Client: My target is a CsbD family protein from Betaproteobacteria: MNWDIVEGNWEQFKGKVKGQWRSLTEEHLVVIAGKRVELAGIIQETYGTTREEAEAQIRRFEDRNKDYRP

My starting antibody Fv is: VH: QVQLKESGPGLVAPSQSLSITCTVSGFSLTIYNVNWVRQPPEKGLEWLGMIWSDGSTSYNSALKSRLSITKDNSKSQVFLKMNSLQTDDTARYYCAMATYYNTIYYWGQGTLVTVSA VL: NIMMTQSPSSLAVSAGEKVTMSCKSSQSVRRSGSVLNFLAWYQQKPGQSPKLLIYWGFVRHSGVPDRFTGSGSGTDFTLTINSVQTEDLAVYYCHQSYSGSTFGGGTKLEIK

In silico complex, binder last:
């Protein structure tokens, strides 16, 4: 999965992120803006997890979306 | 319920050291950060420093030589030590929970420390 | 060190009026390559601990009334109270957490 492509197509892609992490608000999605590092931090903040667990969740999400094309 | 409770000495003589214990509940010190902030009577908020979830620390550069922040994750306690107190160190001292981005979400009630001979 | 300057230092308004207060930082508090601003607003009512109102420049904390709005980016931030209520009597502090942590000097809001 290519995060540069996700960032460039964020308005189309953000629904997949919200579907995976249902506690995220529209305001959180604005801040994430298709950037992996922000997603990791916001998962930690919103779900109260370690960085390691947030990264693991993102890696599983990346694998499920490895074929994403805009 | 997130709670933070400061316990300090109340009255301290000049040139002595201050020790305050912050006891927390409702969150893990291994995930969230804790900040120390003070407020002199009738004055604004002054950040003193913080301890990150990983145990690293950051201090207000003007006060760094007098400050030490430590914690015990298993006891849910954060400790502030401040050396060489003077009368202008009289303030209400707060501990406060912060998130990953260091936004402060919850504050303790604060404890008043008076520095007087 | 990032300095935080709030203005005005105090103001008095009648209930129902709109209030705007300013917070300016000496350096950008926006993360490079991001829309994230490390800027928060706190309300401190007389005799109480501060309470979070707004974070990341614009996001309302849970339970904060809609009349409170945060805006701005980089170095210039604004807190707006669209229709002031009597319970809004407080000192309002801005806070940066981009590099270390710094509070502004506060804006005291009084209700006539």
């Amino acid at each position: 999965m290519n995060w540069d492509i996700v960032e460039g197509n964020w308005e189309q892609f953000k629904g997949k992120v919200k579907g995976q992490w249902r506690s995220l608000t529209e305001e959180h999605l604005v801040v994430i803006a298709g950037k992996r590092v922000e997603l990791a931090g916001i998962i930690q903040e919103t779900y109260g997890t370690t960085r390691e667990e947030a990264e693991a969740q993102i890696r599983r999400f990346e694998d499920r979306n490895k074929d994403y094309r805009p | 319920q997130v709670q933070l409770k400061e316990s300090g000495p109340g009255l301290v003589a000049p040139s002595q050291s201050l020790s305050i214990t912050c006891t927390v509940s409702g969150f893990s010190l291994t995930i969230y950060n804790v900040n120390w902030v003070r407020q002199p009577p009738e004055k604004g908020l002054e950040w003193l420093g913080m301890i990150w979830s990983d145990g690293s620390t950051s201090y207000n550069s003007a006060l760094k030589s007098r400050l030490s922040i430590t914690k015990d994750n298993s006891k849910s306690q954060v400790f502030l030590k401040m050396n060489s107190l003077q009368t202008d160190d009289t303030a209400r001292y707060y501990c406060a929970m912060a998130t990953y981005y260091n936004t402060i979400y919850y504050w303790g009630q604060g404890t008043l420390v008076t520095v007087s001979a | 060190n990032i300095m935080m300057t709030q203005s005005p230092s105090s103001l008095a308004v009648s209930a129902g009026e709109k209030v705007t207060m300013s917070c300016k930082s000496s350096q950008s508090v926006r993360r490079s390559g991001s829309v994230l601003n490390f800027l928060a607003w706190y309300q401190q009512k007389p005799g109480q601990s501060p309470k979070l109102l707004i974070y990341w420049g614009f996001v309302r904390h849970s339970g904060v009334p809609d009349r409170f709005t945060g805006s701005g980016s980089g170095t210039d931030f604004t807190l707006t109270i669209n229709s002031v209520q009597t319970e809004d009597l407080a000192v309002y502090y801005c806070h940066q957490s981009y590099s270390g942590s710094t509070f502004g000097g506060g804006t005291k809001l009084e209700i006539k």

How does it sit?

Consultant: Every structure and outcome here is computed, with predicted interface quality standing in for measured affinity. Numbering is sequential along each chain; HC and LC mark the antibody's heavy and light chains, and unprefixed residues are the target's.

The site is mostly helical. In CDR-H3, HC Y100 and HC Y101 lie over target G41, while HC T99 and HC Y105 meet E45. CDR-L1 covers V31 and pairs LC R31 with E38 in a salt bridge. CDR-L2 rests against the stretch from E27 to V31, with LC W56 also reaching I42 and E45.

Client: What does HC Y105R do?

Consultant: It scores about level with the start, which remains the parent sequence. A hydrogen bond to target E45 becomes a salt bridge, and HC T103 also bonds to E45. However, HC Y101 loses its contacts with E38 and I42, so gains and losses may cancel.

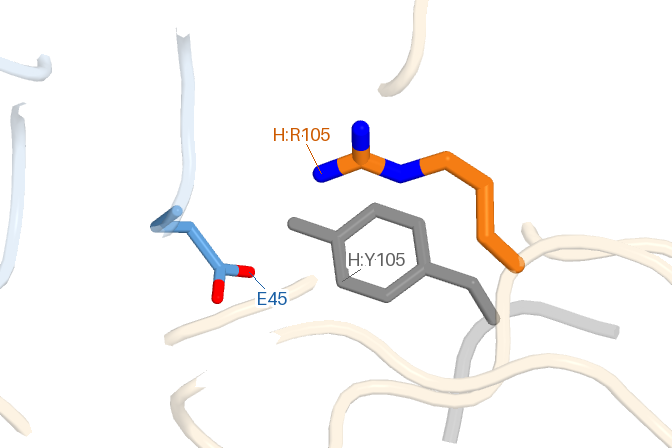
HC Y105R beside target E45, with the old side chain gray, the new one orange and the target blue. In every panel, a dashed line is a polar contact in that particular model; only those that persist from model to model count as bonds in the text.

Client: And HC Y101F?

Consultant: Predicted affinity is higher, and this mutant becomes the parent sequence. Removing the hydroxyl costs a hydrogen bond to target E38, but the ring stays on G41 and I42, and the residue adds packing and a backbone hydrogen bond with E45. A nonpolar ring may settle better against this helix, where glycine leaves room.

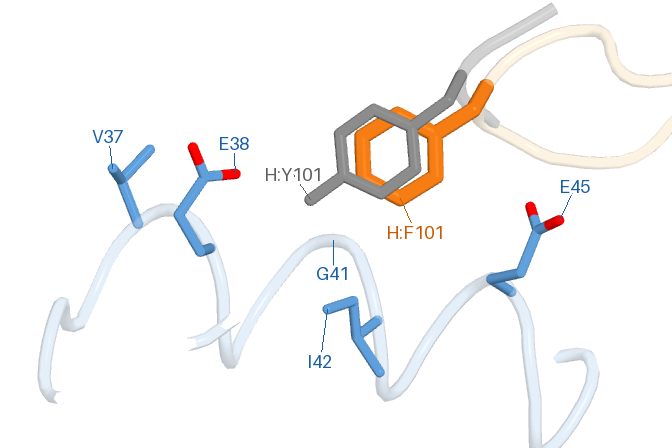
HC Y101F among target V37, E38, G41, I42 and E45.

Client: What about HC Y105R + LC W56L?

Consultant: The pair scores above the parent sequence, and both edits carry forward. Where tyrosine hydrogen-bonds and packs with target E45, HC R105 makes a salt bridge and bonds to its backbone. LC L56 gives up tryptophan's broad contact and only grazes I42, while LC Y55 and HC T103 gain contacts with E45, and LC V59 with H28. Less bulk may let these neighbours close in, but neither edit appears alone in this background, so the credit stays with the pair.

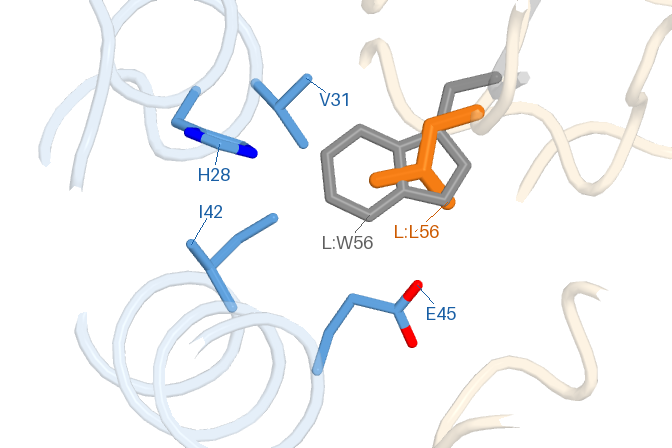
LC W56L with target H28, V31, I42 and E45.

Client: How does LC V35L fare?

Consultant: It has higher predicted affinity and joins the parent sequence. This CDR-L1 position touches target V31 before and after, while HC R105 loses its salt bridge. The longer leucine may fit the hydrophobic surface more snugly, though the contacts alone don't explain the gain.

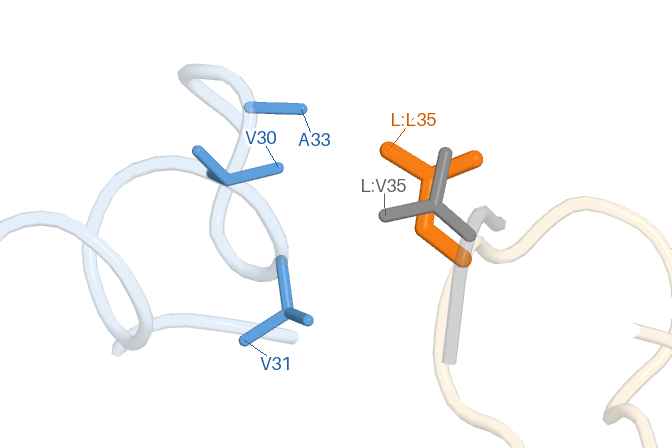
LC V35L near target V30, V31 and A33.

Client: What happens with LC F58K?

Consultant: This mutant scores below the parent sequence. Phenylalanine in CDR-L2 spans target E27, V30 and V31, whereas lysine keeps only V31, although LC R60 now touches E27. A charged side chain is probably a poor cover for two valines.

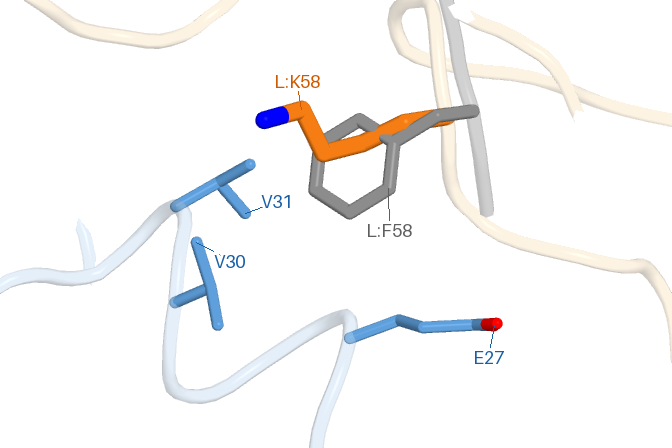
LC F58K facing target E27, V30 and V31.

Client: And HC Y100F?

Consultant: Predicted affinity is lower, so tyrosine stays. Both residues lie against target G41 and Q44 and hydrogen-bond to E45 through their backbone. The hydroxyl appears to matter, for a reason these contacts don't reveal.

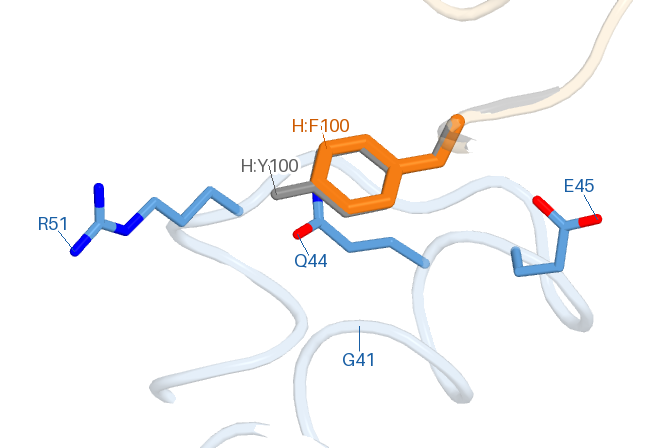
HC Y100F with target G41, Q44, E45 and R51.

Client: What does LC F58Y give?

Consultant: It scores far below the parent sequence. The mutant cannot be placed reliably on the target, so its contacts are unknown. Phenylalanine covers E27, V30 and V31, and burying an added hydroxyl there may be costly.

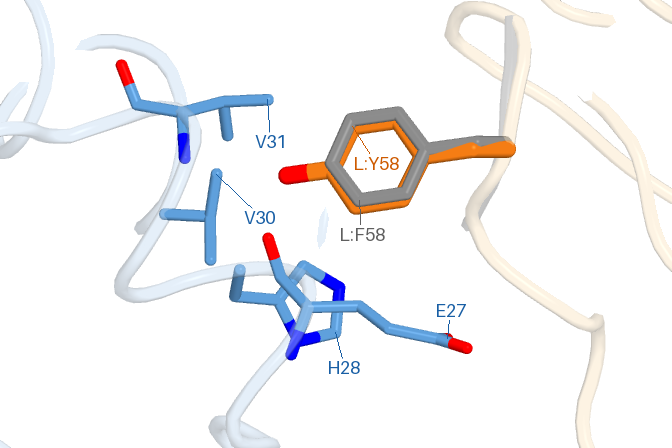
LC F58Y laid onto the parent sequence's pose, near target E27, H28, V30 and V31.

Client: How about LC V59N?

Consultant: Predicted affinity is much lower, and the edit is dropped. Valine rests on target E27 and H28; with asparagine, no dependable arrangement emerges. The position seems to favor nonpolar packing even beside polar target residues.

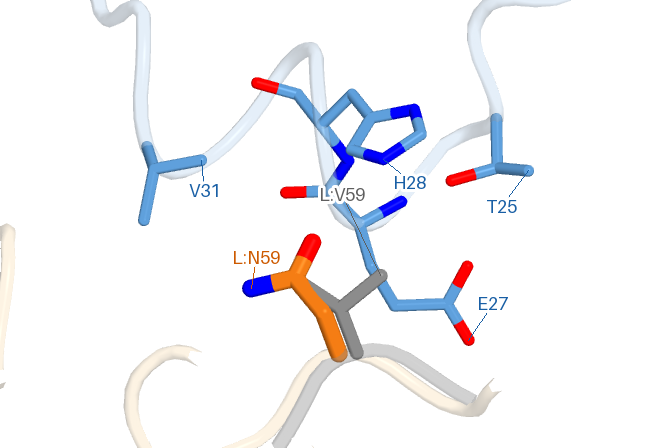
LC V59N near target T25, E27, H28 and V31.

Client: And HC Y100F + LC L35T?

Consultant: Together they score far below the parent sequence. HC F100 keeps target Q44 but loses G41 and the bond to E45. LC T35 trades packing on V31 for hydrogen bonds to its backbone and to E38. HC Y100F alone costs less, suggesting that threonine adds to the damage and that its bonds don't replace leucine's hydrophobic contact.

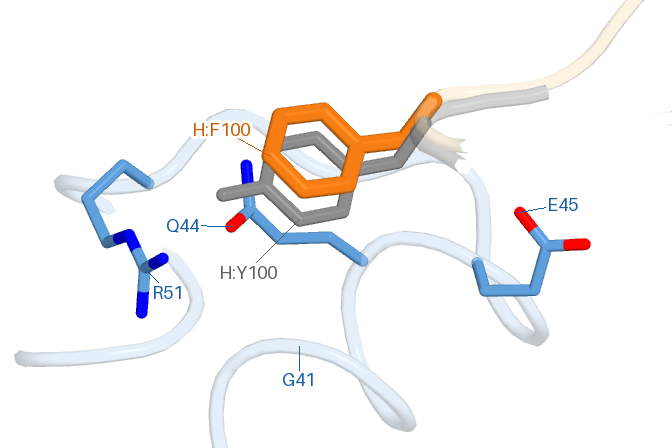
HC Y100F in the paired mutant, with target G41, Q44, E45 and R51.

Client: What of HC T99R + LC L36F?

Consultant: Predicted affinity is essentially unchanged, and neither edit is kept. HC T99 contacts target E45, whereas arginine bonds to the backbones of E45 and T46 and reaches G48. LC F36, in CDR-L1, adds I42 to leucine's V31 and E38. HC R105 regains its salt bridge, but HC T103 loses E45 and HC I31 shifts from G48 to T50. The interface seems to rearrange without net benefit.

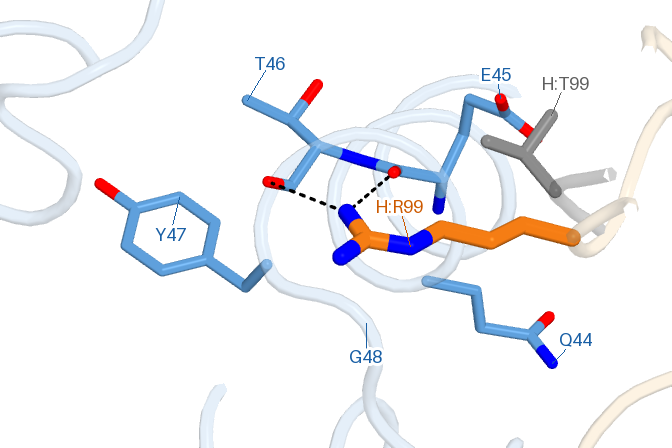
HC T99R alongside target Q44, E45, T46, Y47 and G48.

Client: How does LC F58I + LC V59I compare?

Consultant: This mutant scores above the parent sequence and replaces it. LC I58 lets go of target E27 but holds V30 and V31, while LC I59 keeps valine's contacts with E27 and H28. Branched aliphatic side chains plausibly fit this patch well together, though their separate contributions are unknown.

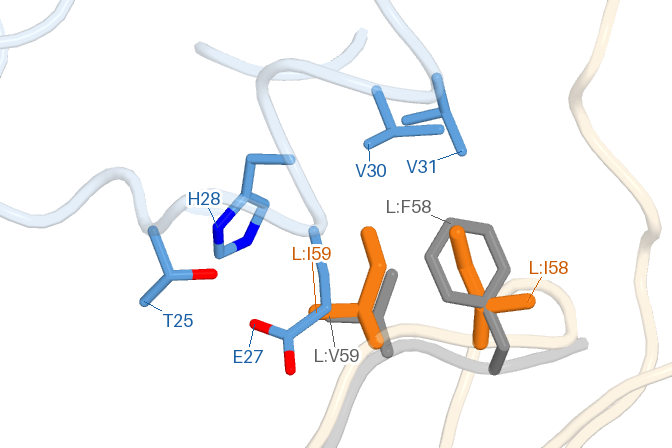
LC F58I + LC V59I against target T25, E27, H28, V30 and V31.

Client: And LC I59L?

Consultant: Lower predicted affinity leaves isoleucine in place. Leucine still touches target E27 and H28, but LC I58 loses V30, and LC R60 loses the salt bridge it makes with E27 in the parent sequence. Since the two side chains are isomers, shape is the likely cause.

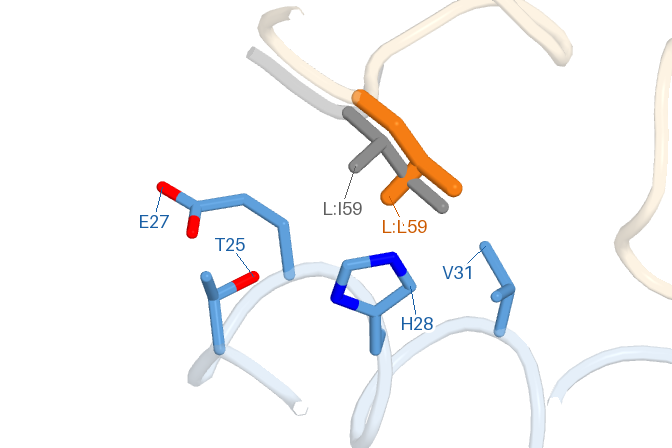
LC I59L beside target T25, E27, H28 and V31.

Client: What about HC T99V + HC R105K?

Consultant: It scores far below the parent sequence. Valine keeps threonine's packing on target E45 but cannot make its hydrogen bond. Lysine retains the bond to E45's backbone and adds a salt bridge, yet HC T103 loses E45 and HC I31 loses G48. The hydrogen bonds around E45 may outweigh a charge pair, but neither edit can be blamed alone.

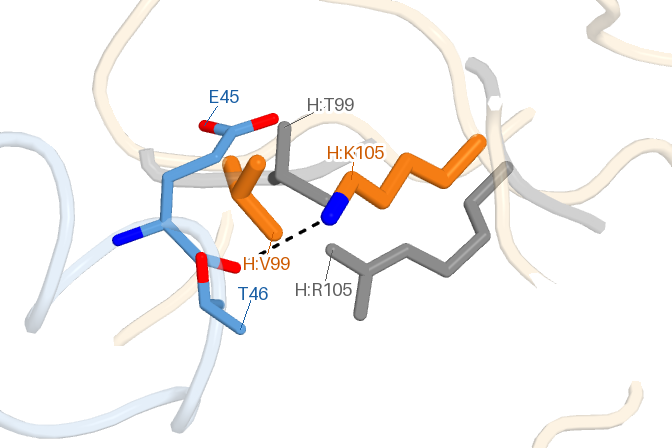
HC T99V + HC R105K with target E45 and T46.

Client: And HC Y32E + HC F101D?

Consultant: Predicted affinity is far lower, and the model finds no trustworthy placement. In the parent sequence, HC Y32 of CDR-H1 lies on target G48, and HC F101 covers G41, I42 and E45. Swapping both rings for acids probably removes packing and brings repulsion from an acidic surface.

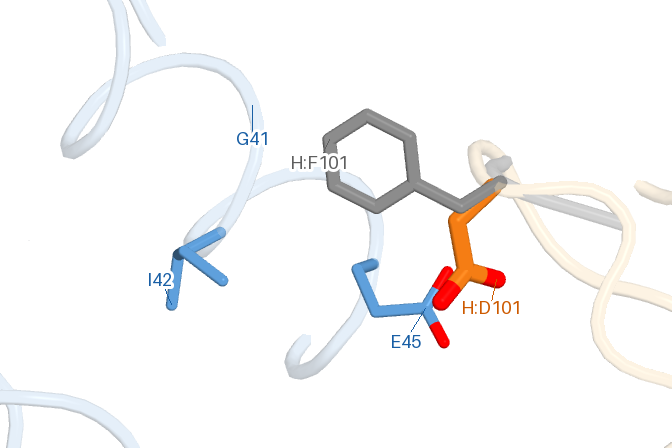
HC F101D laid onto the parent sequence's pose, by target G41, I42 and E45.

Client: How does HC Y100M + LC R60F do?

Consultant: The mutant scores below the parent sequence. Methionine keeps only target Q44, losing G41 and E45, and HC F101 slips off I42. In CDR-L2, phenylalanine reduces the salt bridge with E27 to simple packing. Either edit could be responsible.

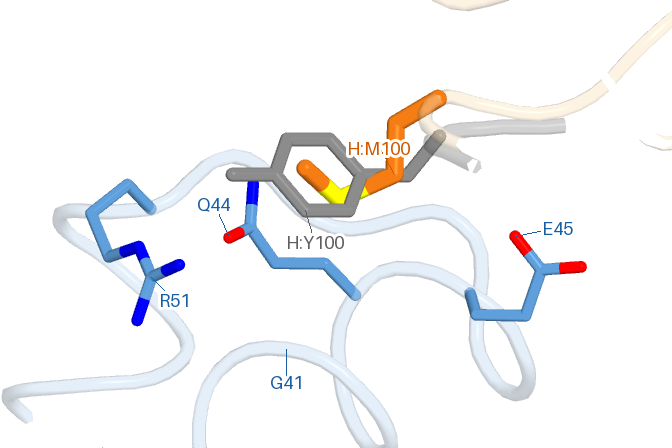
HC Y100M near target G41, Q44, E45 and R51.

Client: What happens with HC F101W + LC I59T?

Consultant: Its predicted affinity is much lower, with a binding geometry too uncertain to interpret. Tryptophan may be too large for phenylalanine's place over target G41 and I42, and threonine too polar for isoleucine's place on E27 and H28. The pair cannot separate these possibilities.

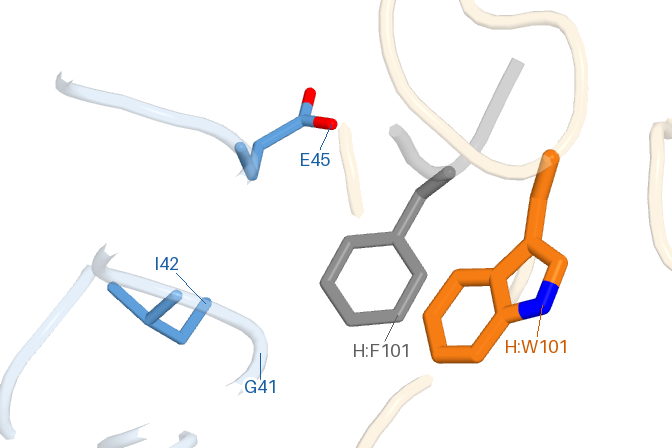
HC F101W laid onto the parent sequence's pose, with target G41, I42 and E45.

Client: Which design is best overall?

Consultant: The one carrying HC Y101F + HC Y105R + LC V35L + LC W56L + LC F58I + LC V59I. It scores far above the start and has a confidently predicted interface: VH: QVQLKESGPGLVAPSQSLSITCTVSGFSLTIYNVNWVRQPPEKGLEWLGMIWSDGSTSYNSALKSRLSITKDNSKSQVFLKMNSLQTDDTARYYCAMATYFNTIRYWGQGTLVTVSA VL: NIMMTQSPSSLAVSAGEKVTMSCKSSQSVRRSGSLLNFLAWYQQKPGQSPKLLIYLGIIRHSGVPDRFTGSGSGTDFTLTINSVQTEDLAVYYCHQSYSGSTFGGGTKLEIK

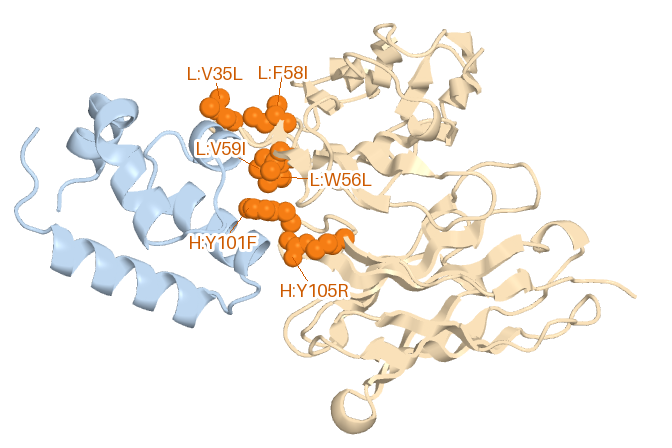
The final complex, with the target pale blue, the binder pale orange and side chains that differ from the start as orange spheres.

Client: So what does this target want from a binder?

Consultant: The predictions favor rings over target G41, specifically HC Y100 and HC F101, and hydrogen-bond donors around E45 from HC T99, HC T103 and HC R105. Along E27 to V31 they favor aliphatic packing from LC L35, LC L36, LC I58 and LC I59, with leucine rather than tryptophan at LC 56 when paired with HC R105. LC R31 and LC R60 supply positive charges for E38 and E27.

They argue against polar replacements at LC 35, 58 and 59 and, less certainly because those edits come paired, against an acid or a larger ring at HC 101. Even a hydroxyl or a shifted branch can change predicted affinity, and an extra hydrogen bond or salt bridge does not guarantee a gain.